The starting design was a 71-residue minibinder that laid its third helix across dihydrofolate reductase from Paucilactobacillus, with support from its first two helices and a loop at its tail. All structures and changes in binding described here were predicted by computation, and none was measured.

Target sequence: MIGFIWAEDLDGNIGSNGQLPWHLPADMARFKKLTTGHTIVMGKATYESMKRPLPKRRNIVLSSSLEERDGIEIVRNISELSKLLAGIDDDIYIIGGAGVFNSTVSMADHLFRTVIESRYNGDTKIPPIDYSNWRLIEQFDHAADEKNESGYRFETWQKLNVE

Starting binder sequence: MTGKEKVQKRLKEYQKIYDKEGVTSRELRKLYAAMVETYFENLDTFKKFPKLKARFYLLLYYAFLFSDDDE

Modelled complex:
């Protein structure tokens, strides 16, 4: 399984490097629960924002310029990424940012989308996804509460097979 | 010192903890707990300054992700 995992507001904003405009502990917990023990794929900017590889996960970074370092595997282009992912017998989560989503949209067979039921200021969006090629297989809606500042829903989409 | 300046000072202190060489999962769990407390003690400031809020939450999120605890 190769899945996109991200959160967006009602305007499609996904935040940017160095900023997440919402406060949603439930989304934080879902991300950690889904990805822990599996493989994650990210861009250079996302890795540099974290400053270290996420523990208990196989960390793959797509970058033409990032220098080799312990704890990550670097692929230099989409062809290398595609070949590497084809050999992985594991769940794979593409975690962003926007450039990596844009370069890898054709690889994904699942979408794990969090929709935050508010509008925030932002300038970074997920690439356009034609959802007519996808089936919504799960959706869980949640109201705001004392910990989560807005309502939100967790969606799982599966890519339709062409017969 | 304004509410904004107090939060900005706290964020710098928290960033130093996160950036420390050899920071442990236990230290990051404590950082996360401290940041959650700071967030809820300063809701009015964060409502007024959405960019400060966004920077604060990203570090809080990283402190959570890099800790080993489920809670």

Along the binder's third helix, Tyr57 and Tyr61 lay against the target's Leu20 and Met28, Tyr62 met Ser49 and Met50, Phe64 and Leu65 rested on Lys32, and Phe66 covered much of the stretch from Met50 to Pro55. The binder's Tyr18 and Asp19 engaged target residues 50 to 52, while its Tyr39 and Lys53 paired with Glu149. This design was the first baseline, and each variant was made from and compared with the baseline of its time.

With alanine in place of Asp68, in the binder's tail loop, predicted affinity was essentially unchanged. The aspartate had only grazed the target's Lys32, Pro55 and Lys56, so there was probably little to lose. Alanine found no lasting partner and was not kept.

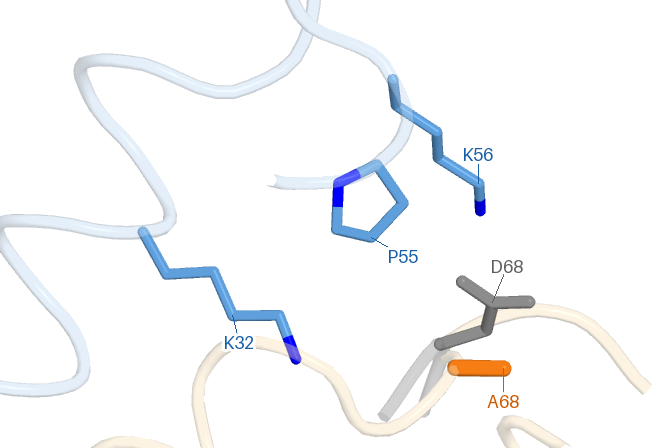
Alanine (orange) in place of Asp68 (gray), with the target's Lys32, Pro55 and Lys56 in blue. Dashes in these pictures mark polar contacts in a single prediction; the description keeps to bonds found in a majority of the models.

Asparagine in place of Asp68 left the modelled interaction about as strong as before. It formed a hydrogen bond to the target's Lys56, which also gained a salt bridge from the binder's Asp70, but the binder's Ala54 lost its hold on target Leu20. The baseline stood.

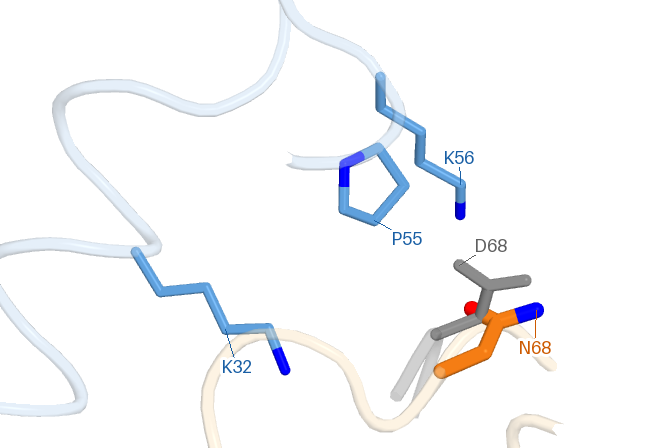
Asparagine in place of Asp68, with the target's Lys32, Pro55 and Lys56.

Alanine in place of Tyr62, on the third helix, was predicted to weaken binding. Tyrosine had hydrogen-bonded to the target's Ser49 and leaned on both Ser49 and Met50. A methyl group may be too short to reach that surface, though the variant could not be placed reliably enough to tell. Tyrosine stayed.

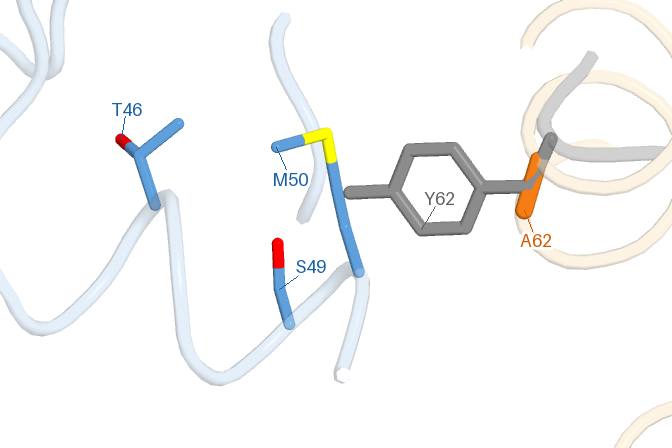
Alanine in place of Tyr62, with the target's Thr46, Ser49 and Met50.

A variant with phenylalanine in place of Leu58 and lysine in place of Leu65 was predicted to bind far more weakly and was dropped. On the third helix, Leu58 had touched the target's Gly18 and Leu20, and Leu65 its Phe31, Lys32 and Leu54. Lysine would bring a charge into a largely nonpolar patch beside another lysine, and phenylalanine might crowd the target's loop. With two replacements and no dependable structure, neither could be singled out.

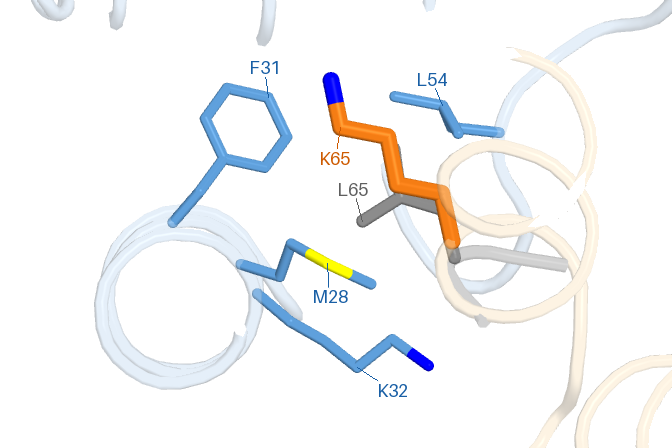
Lysine in place of Leu65, with the target's Met28, Phe31, Lys32 and Leu54.

Predicted affinity was much higher with leucine in place of Tyr57, also on the third helix. Tyrosine had spread over the target's Leu20, Trp22, His23, Leu24 and Met28, with a hydrogen bond to the Leu24 backbone. Leucine retained Trp22 and His23, and the binder's Phe40 now reached His23 too. The compact side chain may have let the binder settle better against this loop, despite the contacts given up. This variant became the baseline.

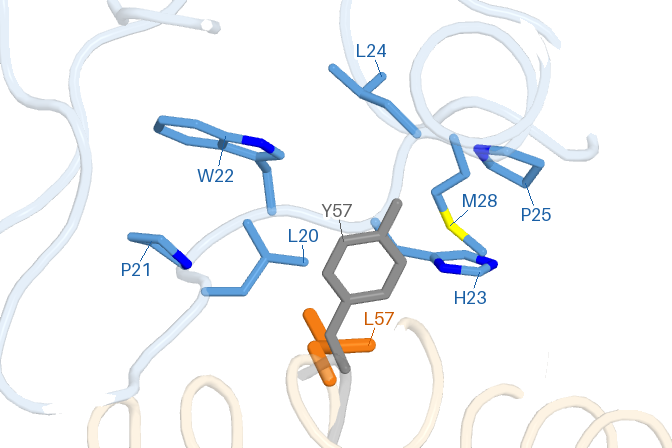
Leucine in place of Tyr57, with the target's Leu20 through Pro25 and Met28.

Arginine in place of Tyr61, together with methionine in place of Phe66, was expected to enhance affinity. At these third-helix positions, arginine kept tyrosine's contact with the target's Met28 but not Leu20, and methionine kept phenylalanine's with Met50, Arg52, Pro53 and Leu54 but not Pro55. The binder's Lys53 also gained a hydrogen bond to the backbone of target Pro21. Flexible chains may fit here more easily than rings, but their separate contributions were unknown. Both were carried forward.

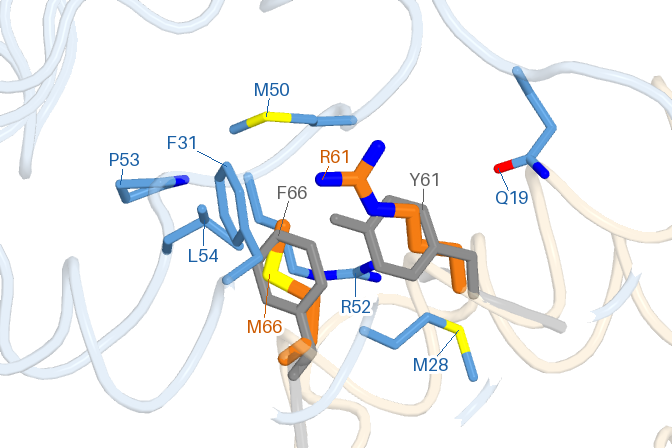
Arginine in place of Tyr61 and methionine in place of Phe66, with target residues including Met28, Met50, Arg52 and Leu54.

Alanine in place of Met66 made little difference to predicted affinity. Of methionine's partners on the target, only Arg52 remained, while the binder's Ser67 and Asp68 picked up contacts with target Lys32 and Lys56, respectively. A large side chain at position 66 therefore seemed dispensable, although the baseline kept methionine.

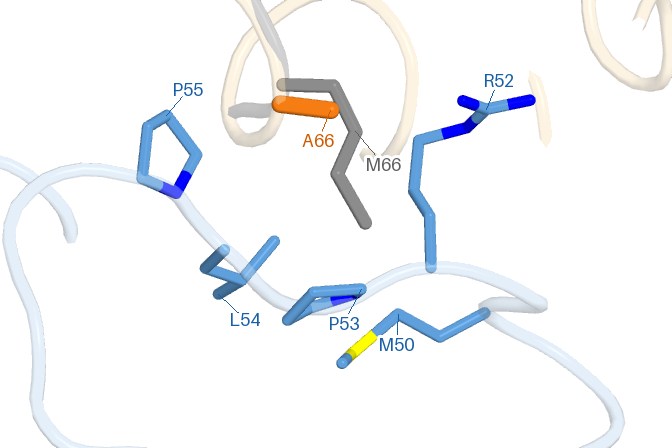
Alanine in place of Met66, with the target's Met50 and Arg52 through Pro55.

The modelled interaction got stronger with isoleucine in place of Ser67, in the tail loop. Both residues hydrogen-bonded to the target's Lys32 through their backbone, so the position's own contacts did not explain the gain. The neighbouring Asp68 now rested on the target's Pro55 and Lys56, suggesting that the branched side chain may have steadied the tail. Isoleucine joined the baseline.

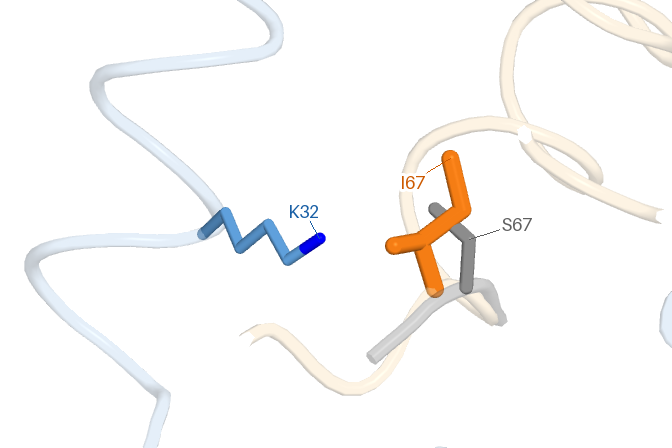
Isoleucine in place of Ser67, with the target's Lys32.

Glycine in place of Met66 and serine in place of Asp69 were together expected to reduce affinity. Glycine gave up methionine's packing and only brushed the target's Pro55, while serine lost the tail aspartate's salt bridge to target Lys32. Since alanine had been tolerated at position 66, lost bulk alone was an unlikely cause. Glycine may have loosened the helix end, the charge pair may have mattered, or both. Neither replacement was kept.

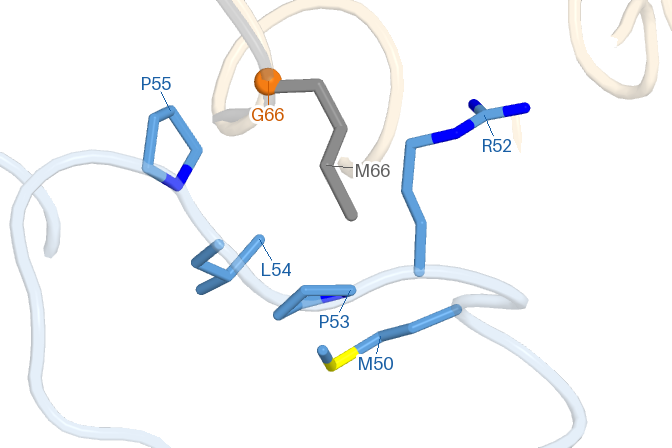
Glycine in place of Met66, with the target's Met50 and Arg52 through Pro55.

With arginine in place of Gln15, on the first helix, the design was predicted to bind about as tightly as the baseline. Glutamine had skimmed the target's Lys51, and arginine did no more than skim Ser49 and Lys51, as befits a position at the rim. The binder's Asp19 lost its salt bridge to Lys51 at no evident net cost. Glutamine remained.

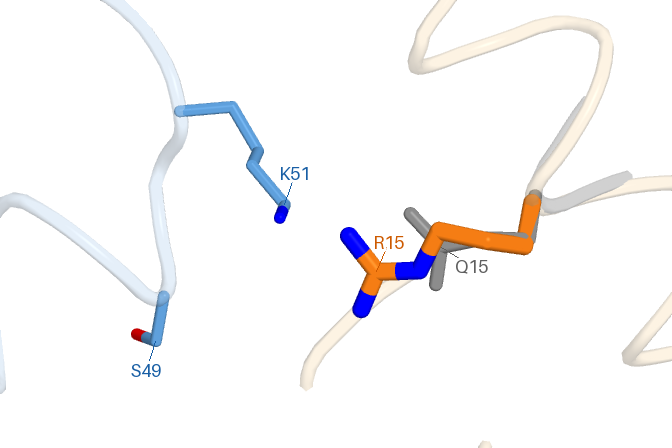
Arginine in place of Gln15, with the target's Ser49 and Lys51.

Asparagine in place of Tyr62 had no clear effect on predicted binding and was not adopted. It still lay against the target's Met50, and it replaced tyrosine's hydrogen bond to Ser49 with one to that residue's backbone. Unlike alanine, it apparently reached far enough to stand in for the ring.

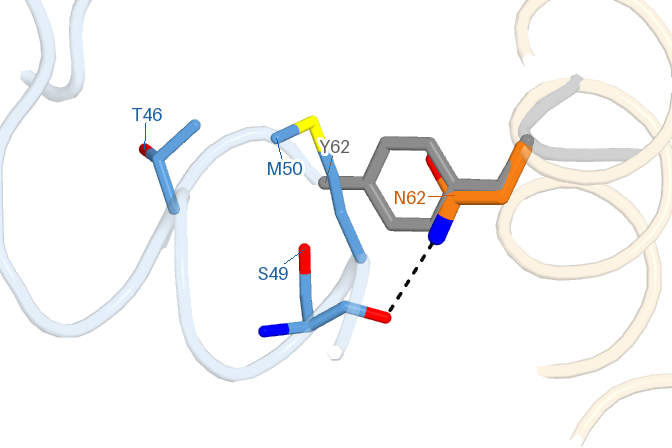
Asparagine in place of Tyr62, with the target's Thr46, Ser49 and Met50.

For leucine in place of Tyr62, predicted affinity again held level. Leucine kept the contact with the target's Met50 without any hydrogen bond to Ser49. Across the residues tried here, reaching Met50 thus appeared to matter more than aromatic character or hydrogen bonding. The baseline retained tyrosine.

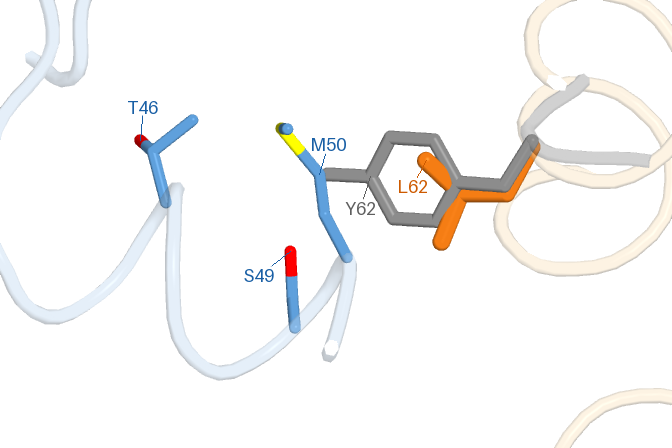
Leucine in place of Tyr62, with the target's Thr46, Ser49 and Met50.

Arginine in place of Phe40, paired with histidine in place of Leu57, left the modelled interaction much the same. On the second helix, arginine abandoned phenylalanine's contact with the target's His23 and scarcely reached Lys147. Histidine sat against the target's Leu20, Trp22 and His23 and hydrogen-bonded to His23, where leucine had by then spanned Gln19, Pro21, Trp22 and His23. The replacements might each have been neutral or might have cancelled, and neither was carried forward.

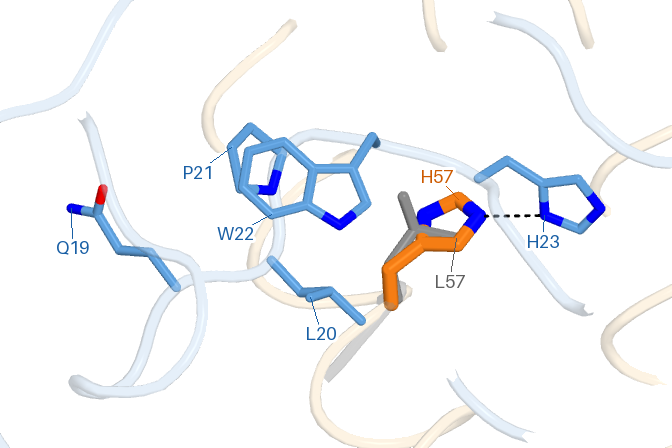
Histidine in place of Leu57, with the target's Gln19 through His23.

Methionine in place of Ala54, on the third helix, was expected neither to enhance nor to reduce affinity appreciably. Alanine had hardly met the target's Gln19, whereas methionine extended to Gly15, Ser16, Pro21 and Tyr120. The cost of ordering a long, flexible side chain may have offset the added packing. Alanine stayed.

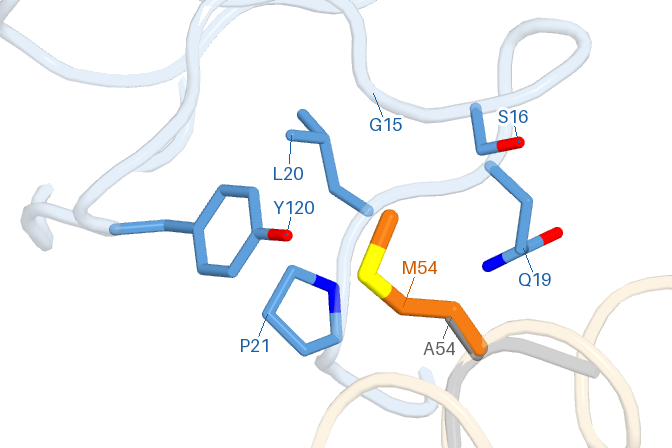
Methionine in place of Ala54, with target residues including Gly15, Ser16, Pro21 and Tyr120.

Tyrosine in place of Lys53, on the same helix, gave a similar predicted affinity and was not kept. Lysine had formed a salt bridge with the target's Glu149 and a hydrogen bond to the Pro21 backbone. Tyrosine lay along Pro21, Trp22 and Glu149 and hydrogen-bonded to Glu149 and the His23 backbone, while the binder's Tyr39 lost its own bond to Glu149. It looked like an even exchange.

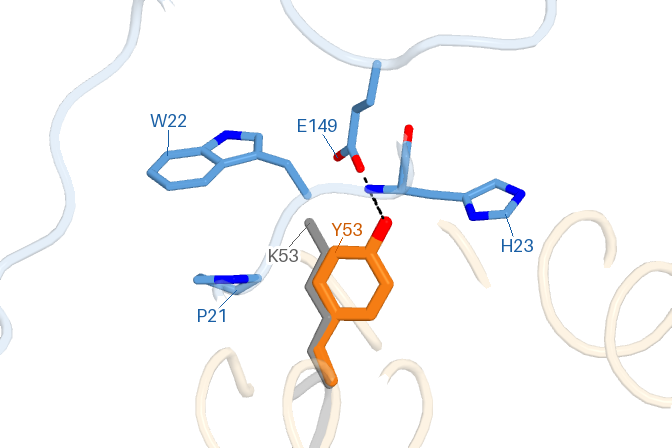
Tyrosine in place of Lys53, with the target's Pro21, Trp22, His23 and Glu149.

With arginine in place of Tyr18 and glutamate in place of Leu57, the modelled interaction got much weaker. On the first helix, arginine lost tyrosine's packing and hydrogen bond at the target's Met50 and set a positive charge beside Lys51 and Arg52. Glutamate touched the target's Trp22 and bonded to its backbone, but shed leucine's other contacts and came close to the negative Glu149. Repulsion or lost packing at either site could have been responsible, and the baseline was left alone.

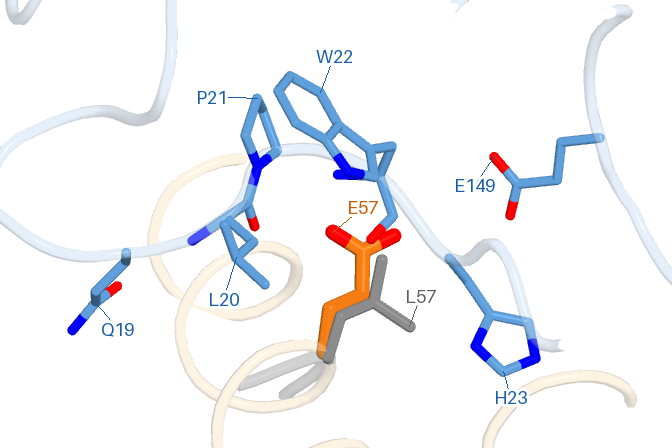
Glutamate in place of Leu57, with the target's Gln19 through His23 and Glu149.

The best design overall carried leucine in place of Tyr57, arginine in place of Tyr61, methionine in place of Phe66 and isoleucine in place of Ser67. It was predicted to bind far more tightly than the starting design, and its interface was modelled with confidence.

Final binder sequence: MTGKEKVQKRLKEYQKIYDKEGVTSRELRKLYAAMVETYFENLDTFKKFPKLKARFLLLLRYAFLMIDDDE

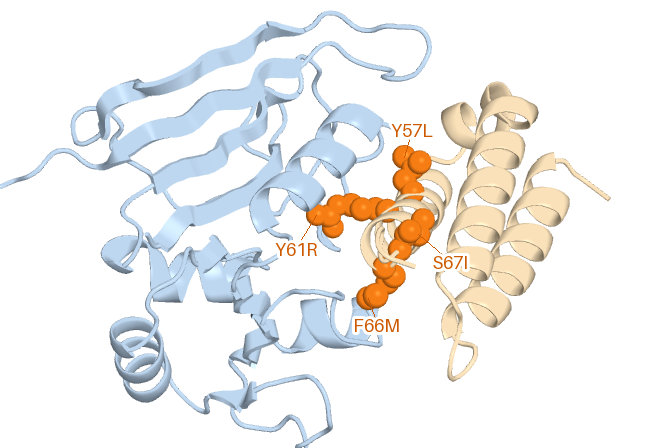
The whole final complex, with the target in pale blue, the binder in pale orange and the side chains that differ from the start as orange spheres.

Against this target, the predictions favored a third helix with well-fitting side chains over one with the largest possible contact. The clearest preference was for leucine over tyrosine at binder position 57, against the target's Trp22 and His23. Position 62 needed enough length to reach target Met50, which tyrosine, leucine and asparagine all supplied. Arg61 and Met66 were favored as a pair, though alanine also served at 66, and isoleucine was preferred to serine at 67. The best design also retained binder Tyr18 against target Met50 to Arg52, nonpolar Leu58, Phe64 and Leu65 along the helix, and an acidic tail facing target Lys32 and Lys56.

The predictions argued against alanine at binder position 62 and, on the evidence of paired replacements only, against phenylalanine at 58 with lysine at 65, glycine at 66 with serine at 69, and arginine at 18 with glutamate at 57. Those pairs suggested keeping the helix end firm and keeping charges out of packed sites beside like charges on the target. The replacements tried at binder positions 15, 53, 54 and 68 brought no predicted gain.